Interviewer: The target is a bacterial VOC family protein: MKRNLQYEFHHFGIPLQDGRCEGTFSEKAGMLTSDNPGKFKVQWHRFTDDSPLHPLLKTVPHVAFKVDNLSAAIRDEDIILGPYEPIDDYFVAVINDAGVPIELIQTTLTDEELWERARTGKGSLYRK

The starting binder is a nanobody: EVQLVESGGGLVQAGGSLRLSCVASGIKLSNSWTAWYRQPPGNERDWVATIFGSSKSYADSVKGRFTVSRDNAKNTLYLQMNSLEPEDTATYYCWDQLSQIWGQGTLVTVSS

Backbone model:
């Protein structure tokens, strides 16, 4: 069944140990995220010491894919985060694939719609 | 040692309600993503609901019928299930992201 799923590349996420100060901060995740403004789909993440996220997410780069059926994509996988809805209508889970965190995304939002909702606080990751 | 213990499952008629509990020891649930999953008979385990802080997320199949909540003083995760249907029949598990531990599961059977 999983061999029939479509996985669309979305971005790389790179954990940084330096003290980058720019980006969008999530207190709940203890994580700062900076996006590459250019053509390469890379995000950079910095974590607070007390971040509750799984150690793999804080130490190993992750690859993110959009899927059309998140429930099917995570079946029989080693789930290390979620599923959850960090932004309204945007569902995320992270699995551990042989030591590599793979982020799986189910959404009908365009990138522009996603950015607008994140910026205006329409999501559980950024709401208090 | 981290443990998660589910309870509250049982037999209920369609349209009925149940509340499941998941008691945690060895960790504080308030500091983690915690979730309910279910495994229908003969099927794979499916996500139901997640809670982190005050934020709650639900699978589409249960929105409006199920409510996840947490009592921090009792270190207990709850799933309030209303308007139950036979398709909700499953073993329900709690999962905690911080510890990566699953509970043993509690069986819910919804009869028509």
């Amino acid at each position: 069944m999983k061999r029939n799923l479509q996985y669309e590349f979305h971005h790389f996420g790179i954990p940084l140990q330096d003290g980058r100060c720019e980006g969008t901060f999530s207190e709940k995740a203890g994580m700062l995220t900076s996006d590459n403004p250019g053509k390469f789909k890379v995000q950079w993440h910095r974590f607070t010491d007390d971040s509750p996220l799984h150690p793999l997410l804080k130490t190993v780069p992750h690859v993110a894919f959009k899927v059309d059926n998140l429930s099917a994509a995570i079946r029989d996988e080693d789930i290390i985060l979620g599923p959850y809805e960090p932004i309204d209508d945007y569902f995320v889970a992270v699995i551990n694939d042989a030591g590599v965190p793979i982020e799986l995304i189910q959404t009908t939002l365009t990138d522009e719609e996603l950015w607008e909702r994140a910026r205006t606080g329409k999501g559980s990751l950024y709401r208090k | 040692e981290v443990q998660l213990v589910e309870s509250g499952g049982g037999l209920v008629q369609a349209g009925g309600s149940l509340r499941l509990s998941c008691v945690a020891s060895g960790i504080k649930l308030s500091n983690s993503w915690t979730a309910w999953y279910r495994q229908p008979p003969g099927n794979e385990r499916d996500w139901v609901a997640t809670i982190f802080g005050s934020s709650k997320s639900y699978a589409d199949s249960v929105k409006g019928r199920f409510t996840v909540s947490r009592d921090n003083a009792k270190n207990t995760l709850y799933l309030q299930m209303n308007s139950l249907e036979p398709e909700d029949t499953a073993t329900y598990y709690c999962w905690d992201q911080l510890s990566q531990i699953w509970g043993q599961g509690t069986l819910v059977t919804v009869s028509s």

How does it sit?

Designer: Every structure and outcome here is computed, not measured. Numbering runs sequentially along each chain, without an antibody scheme. The binder's Trp33, Tyr37, Trp47 and Trp95 cover a largely hydrophobic target loop from Ile79 to Tyr84, while its Thr50, Ser57 and Gln97 hydrogen-bond to the backbone along that loop. Binder Asp46 forms a salt bridge with target Arg75.

Interviewer: Binder Thr50, in CDR2, hydrogen-bonds to the target's Pro83 backbone and rests against Tyr84. True or false: Thr50Gln strengthens predicted binding.

Designer: False; predicted binding weakens. No reliable pose emerges, but glutamine may be too long to keep that bond.

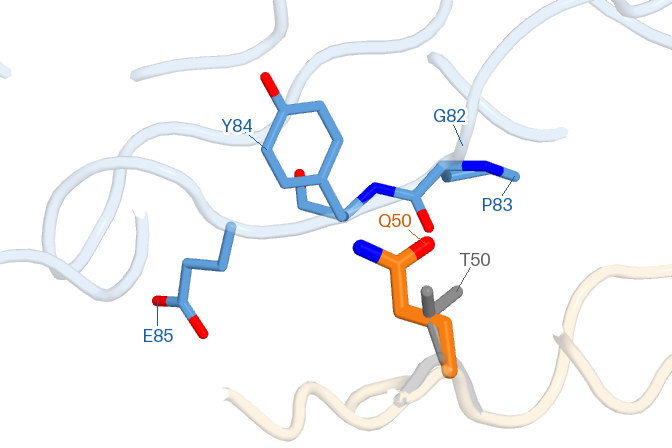
Thr50Gln overlaid on the earlier pose, with the old side chain gray, the new one orange, and target residues including Pro83 and Tyr84 blue. Here and below, any dashes link polar atoms that lie close in one sampled model; the text counts only contacts that most of the models share.

Interviewer: Binder Ser57, also in CDR2, touches the target's Tyr84 and bonds to its Glu85 backbone. True or false: Ser57Arg changes predicted binding very little.

Designer: False; it deteriorates in the prediction. The new contacts are uncertain, though arginine could crowd a spot where serine fits close to the backbone.

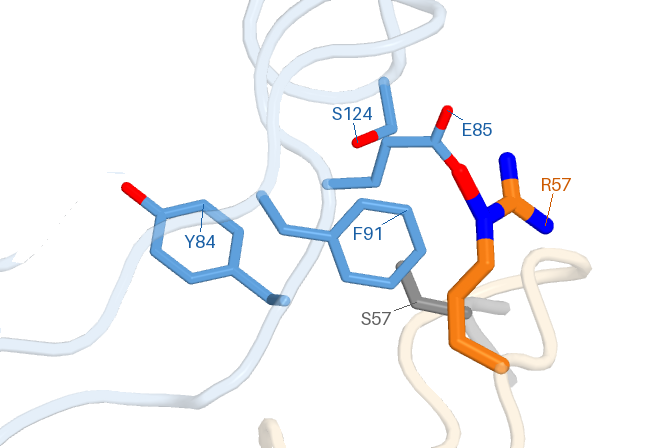
Ser57Arg beside target Tyr84, Glu85 and Phe91.

Interviewer: In CDR3, Gln97 bonds to the target's Ile80 backbone and touches Leu81. Say we introduce Gln97Val. Gain, loss or no real change?

Designer: A predicted loss, without a dependable pose. Valine's side chain cannot hydrogen-bond, which probably matters here.

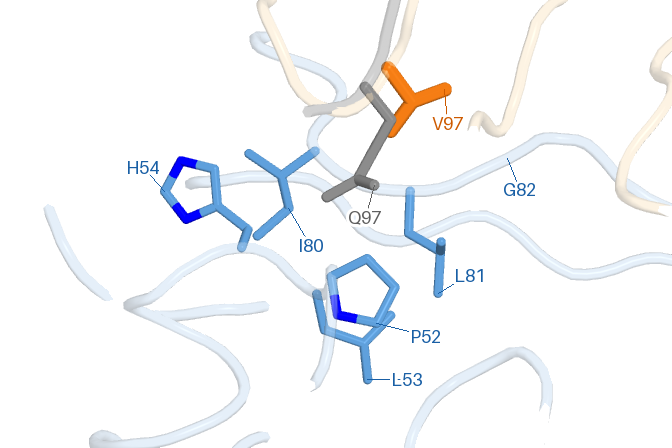
Gln97Val near target Pro52, Ile80 and Leu81.

Interviewer: Trp33, in CDR1, lies against target Leu81, Tyr84 and Leu125. Binder Ser57 holds the target's Glu85 backbone, and binder Tyr58 grazes target Phe91. Would Trp33Leu + Ser57Lys + Tyr58His bind better or worse?

Designer: Worse, by prediction, so the starting design remains the current lead. The placement is unclear. Lysine may repeat arginine's difficulty at 57, but this round cannot separate the substitutions.

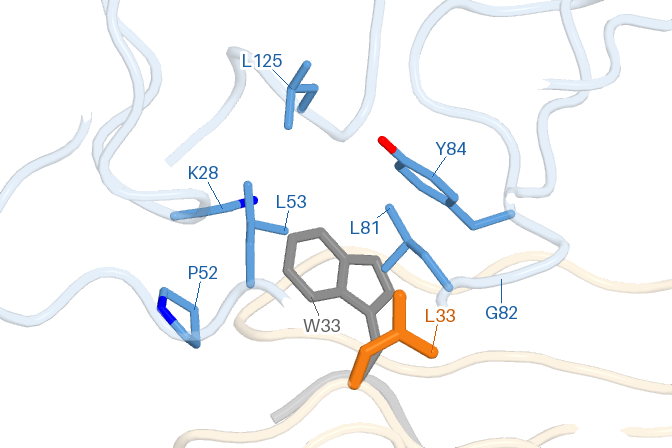
Trp33Leu overlaid on the earlier pose, near target Leu81, Tyr84 and Leu125.

Interviewer: Phe52, in CDR2, touches the target's Lys28 and Pro52. Which should bind more tightly, Phe52Val or the current lead?

Designer: Neither; they are predicted to be about equivalent, and phenylalanine stays. Valine keeps target Lys28 but loses Pro52. Binder Tyr37 also leaves target Pro83, and binder Ser55 loses its bond to target Ser124. The phenyl ring apparently adds little.

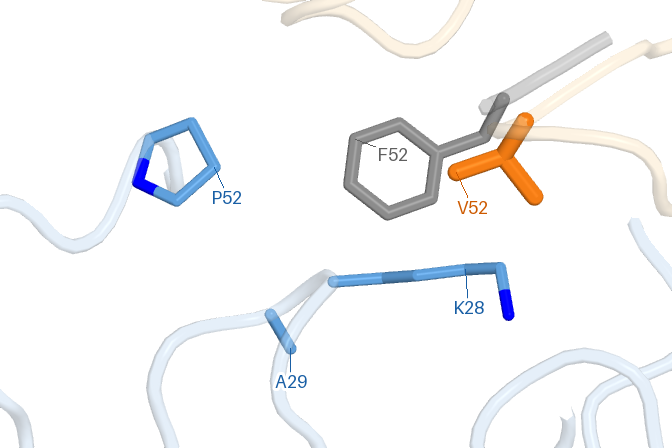
Phe52Val beside target Lys28, Ala29 and Pro52.

Interviewer: Ser55, in CDR2, hydrogen-bonds to the target's Lys28 and Ser124 backbone. How does Ser55Tyr compare with the current lead?

Designer: It probably underperforms. The prediction settles on no clear pose; a bulky ring may be unable to reproduce serine's short polar contacts.

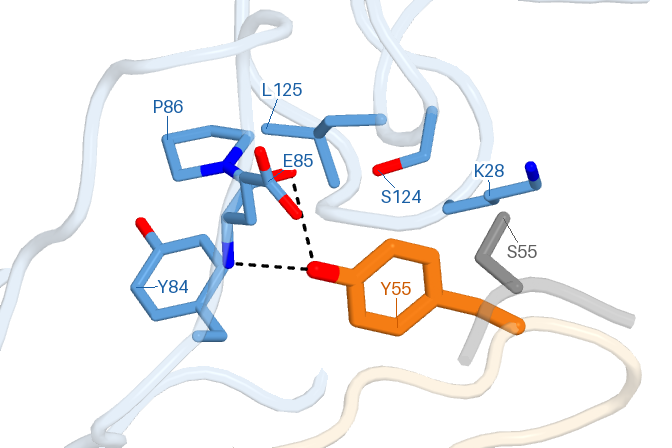
Ser55Tyr near target Lys28, Tyr84 and Ser124.

Interviewer: Take that same serine, bonded to target Lys28 and Ser124. True or false: Ser55Asp strengthens predicted binding.

Designer: True, predicted binding improves, and this becomes the current lead. Aspartate forms salt bridges with target Lys28 and Arg127 while still touching Ser124. A compact acid likely suits those positive neighbours. Meanwhile, binder Gln97 switches its backbone partner from target Ile80 to Pro52.

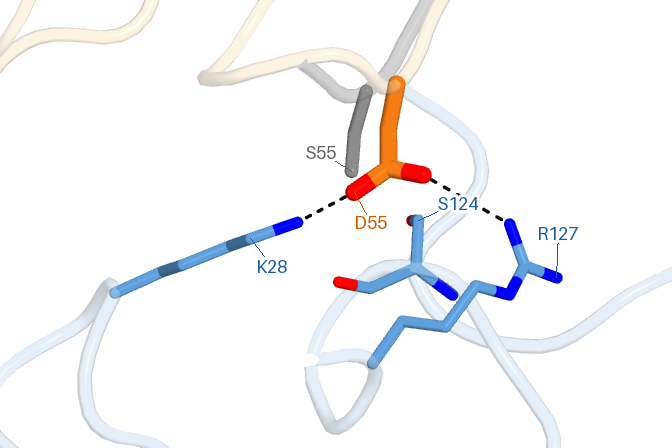
Ser55Asp with target Lys28, Ser124 and Arg127.

Interviewer: Tyr58, in CDR2, only brushes target Phe91. True or false: Tyr58Phe changes predicted binding very little.

Designer: True, and tyrosine stays. Phenylalanine makes the same glancing contact, suggesting the hydroxyl is dispensable. Binder Gln97 loses its bond to target Pro52 without evident cost.

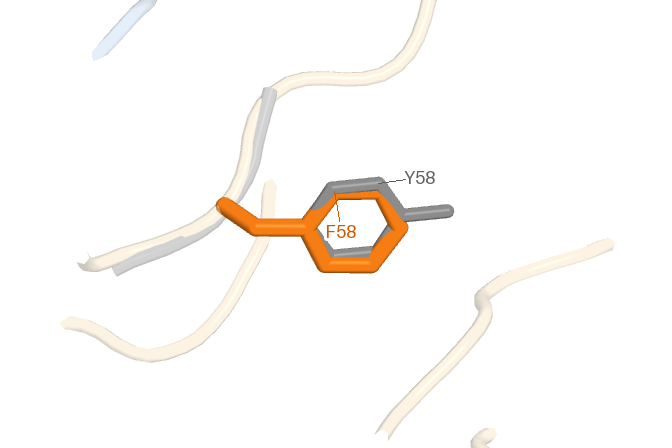
Tyr58Phe, with no target residue close enough to be drawn.

Interviewer: Binder Asp55 pairs with target Lys28 and Arg127, and binder Ser57 bonds to target Glu85. CDR3's Gln100 touches target His54 and Ile80, bonding to the latter's backbone. With Asp55Ser + Ser57Arg + Gln100Glu, gain, loss or no real change?

Designer: A large predicted loss, with no trustworthy pose. This removes Asp55's salt bridges and brings back an arginine that fares poorly alone. Both plausibly contribute, while glutamate's share is unknown.

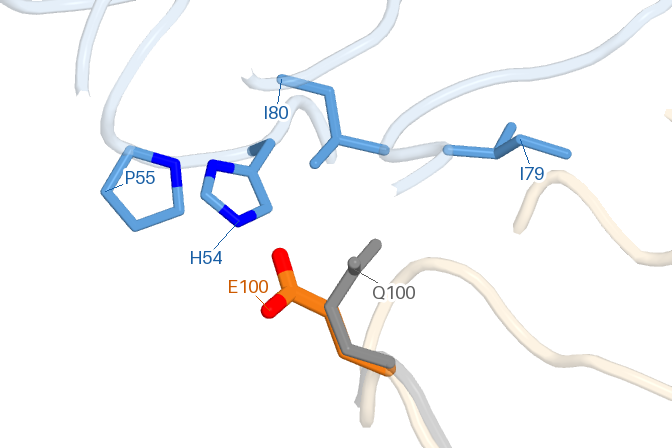
Gln100Glu overlaid on the earlier pose, near target His54, Ile79 and Ile80.

Interviewer: Binder Gln97 now bonds to the target's Pro52 backbone and touches Leu81. If I order Gln97Leu, should I expect better or worse binding?

Designer: Worse; computed binding drops. Leucine nestles against target Ile79, Ile80 and Leu81, but binder Trp33 and Tyr37 lose some packing. Despite new contacts elsewhere, a hydrophobic side chain seems a poor trade for the amide, as with valine.

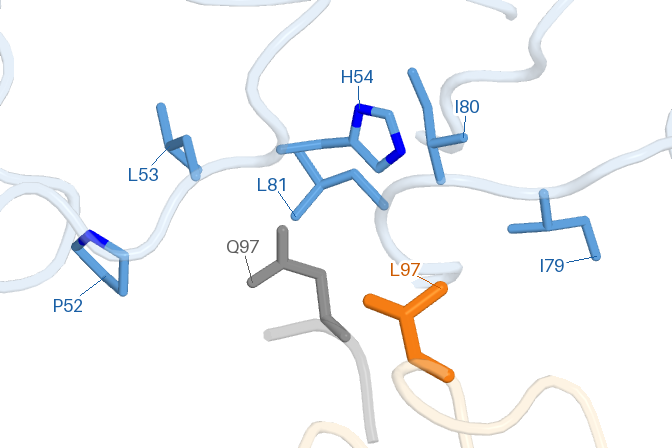
Gln97Leu beside target Ile79, Ile80 and Leu81.

Interviewer: Binder Thr50 still holds the target's Pro83 backbone and touches Tyr84. Which binds more tightly, Thr50Gly or the current lead?

Designer: The current lead, by a wide predicted margin. The variant cannot be placed reliably. Glycine removes the bonding hydroxyl and may also loosen the binder's backbone.

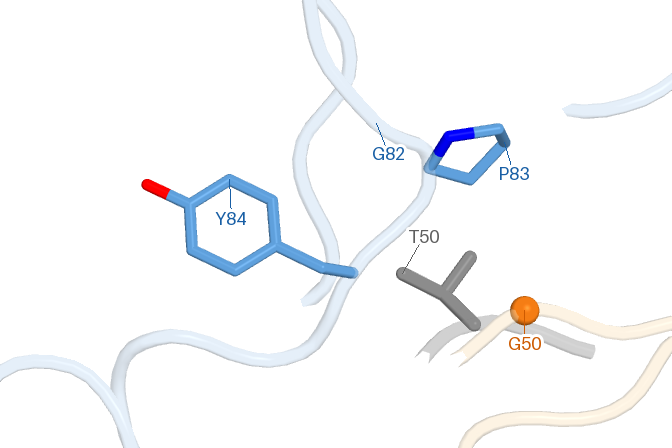
Thr50Gly beside target Gly82, Pro83 and Tyr84.

Interviewer: Binder Asp55 bridges target Lys28 and Arg127. How do you rate Asp55Gln?

Designer: It probably underperforms the current lead, so aspartate stays. Its contacts are unresolved, but a longer, neutral side chain cannot make those salt bridges, which likely explains the drop.

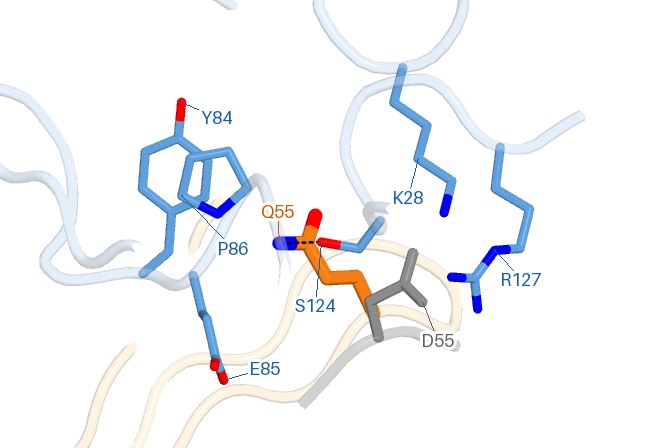
Asp55Gln near target Lys28, Ser124 and Arg127.

Interviewer: Binder Gln100 sits against the target's His54 and Ile80, with a bond to the Ile80 backbone. True or false: Gln100Lys strengthens predicted binding.

Designer: True, and it joins the current lead. Lysine forms a salt bridge with the target's Asp78 and bonds to its Ile79 backbone. The pose shifts: binder Trp33 trades target Ala29 and Leu53 for Gly82, binder Tyr37 moves from target Ile79 to Ile74, and the binder's Arg45 backbone bonds to target Arg75. The charge pair probably helps, though the repositioning may too.

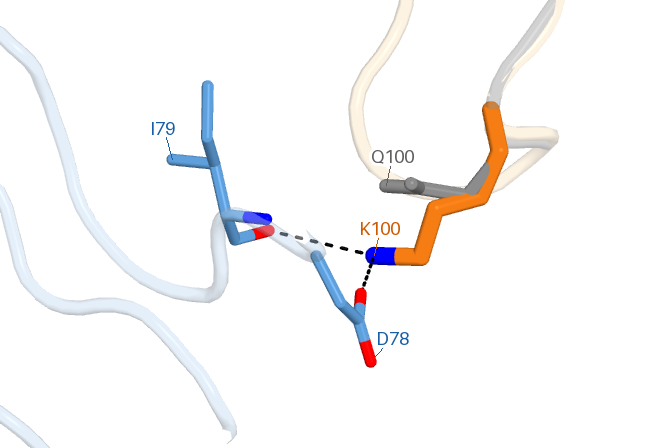
Gln100Lys with target Asp78 and Ile79, the old binder overlaid on the new pose.

Interviewer: Binder Phe52 now touches target Pro52, while CDR1's Ser30 and CDR2's Lys56 have no consistent partners. True or false: Ser30Glu + Phe52Trp + Lys56Gly changes predicted binding very little.

Designer: False; predicted binding improves, and all three carry forward. Tryptophan spreads across target Lys28, Ala29, Leu53 and Tyr84, while the other two still make no lasting contact. The broader ring is a plausible explanation, but no variant isolates it.

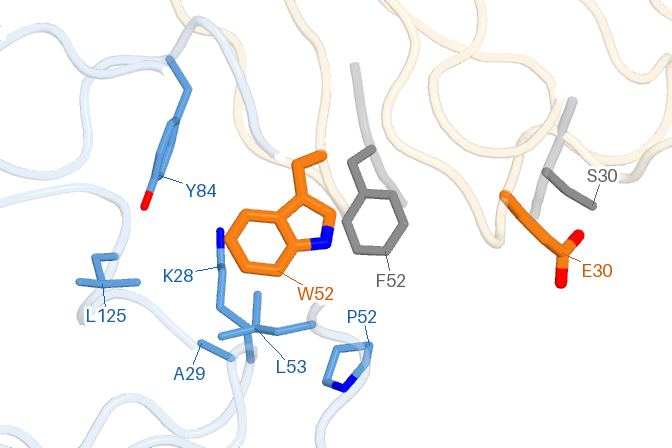
Phe52Trp and Ser30Glu, with target residues including Lys28, Ala29, Leu53 and Tyr84.

Interviewer: Binder Trp33 now covers target Leu81, Gly82 and Tyr84. Say we introduce Trp33Met. Gain, loss or no real change?

Designer: A predicted gain, kept in the current lead. Methionine touches the same residues, while binder Trp52 and Gln97 reach target Leu81 and binder Tyr37 meets target Pro83. A slimmer, flexible side chain may let its neighbours settle closer.

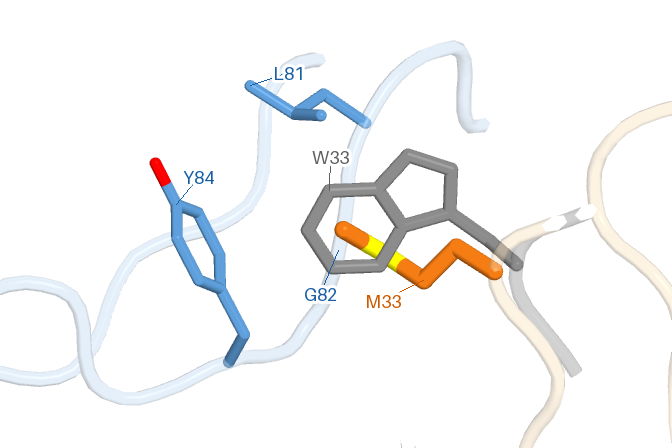
Trp33Met beside target Leu81, Gly82 and Tyr84.

Interviewer: Binder Thr50 retains its bond to the target's Pro83 backbone. In this changed setting, would Thr50Gln bind better or worse?

Designer: Far worse; modelled binding drops sharply. Glutamine touches target Tyr84 but loses the backbone bond, and binder Tyr37 slips off target Pro83. Together with glycine's result, this suggests the site needs a hydrogen bond at threonine's short reach.

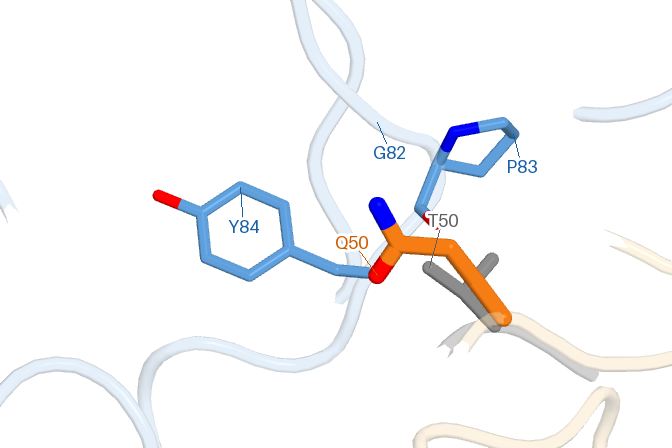
Thr50Gln beside target Gly82, Pro83 and Tyr84.

Interviewer: Binder Ser57 touches target Tyr84 and Glu85, bonding to the latter's backbone. Which binds more tightly, Ser57Gly or the current lead?

Designer: The current lead is predicted to. Glycine only skims target Glu85. The binder gains contacts elsewhere, including a backbone bond from its Tyr58 to target Glu85 and a salt bridge from its Lys63 to target Asp89, but these apparently cannot replace serine's close fit.

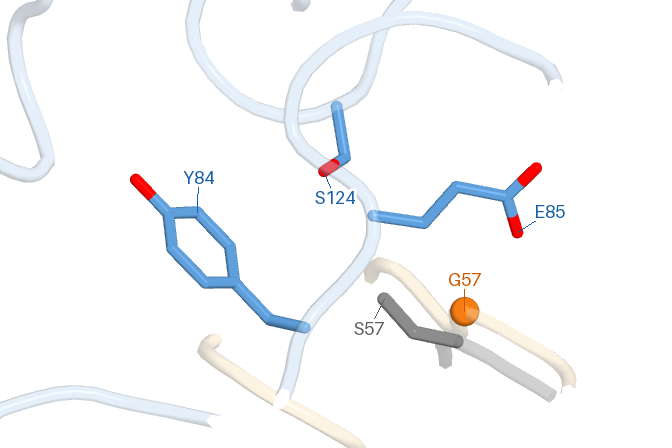
Ser57Gly near target Tyr84, Glu85 and Ser124.

Interviewer: Binder Trp52 lies against target Lys28, Ala29, Leu53, Leu81 and Tyr84, and its backbone bonds to that lysine. How does Trp52Pro compare?

Designer: It probably falls far below the current lead, and no convincing pose appears. Proline gives up the broad ring and may distort CDR2. Since valine is tolerated in the starting design, smaller size may not be the whole reason.

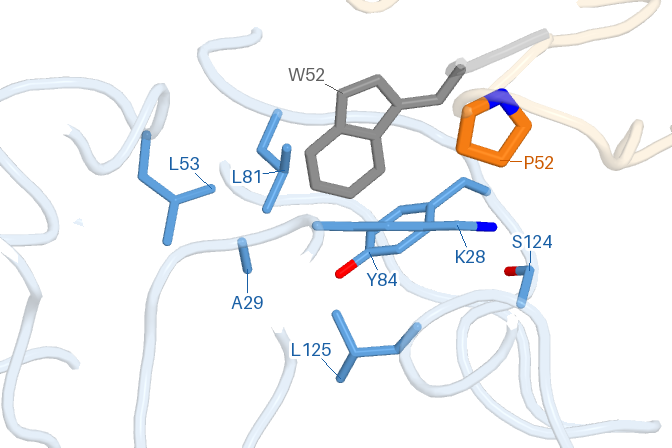
Trp52Pro near target Lys28, Ala29, Leu53, Leu81 and Tyr84.

Interviewer: Which design comes out best overall?

Designer: The one carrying Ser30Glu + Trp33Met + Phe52Trp + Ser55Asp + Lys56Gly + Gln100Lys: EVQLVESGGGLVQAGGSLRLSCVASGIKLENSMTAWYRQPPGNERDWVATIWGSDGSYADSVKGRFTVSRDNAKNTLYLQMNSLEPEDTATYYCWDQLSKIWGQGTLVTVSS

It is predicted to bind far better than the start, with a confidently modelled interface.

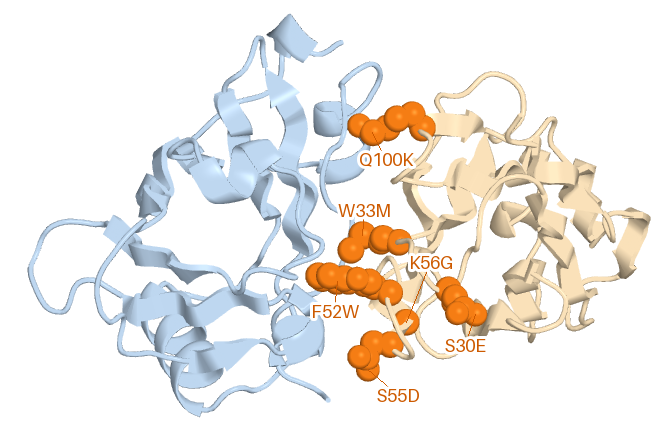
The final complex, with the target pale blue, the binder pale orange and side chains that differ from the start as orange spheres.

Interviewer: What does this target want from a binder?

Designer: The predictions favor hydrophobic cover over the target's Ile79 to Tyr84 loop, combined with hydrogen bonds to its backbone. On the binder, that means flexible methionine at 33 alongside tryptophan at 52, though tryptophan's own contribution is unconfirmed. The binder's Tyr37, Trp47 and Trp95 complete the cover, but are never varied. For the backbone bonds, the predictions prefer short hydroxyl side chains at 50 and 57 and glutamine at 97.

Around that core, they favor matching charges: aspartate at binder position 55 for target Lys28 and Arg127, and lysine at 100 for target Asp78. Binder position 58 accepts tyrosine or phenylalanine. They argue against long side chains or glycine at 50 and 57, valine or leucine at 97, larger neutral residues at 55, and proline at 52.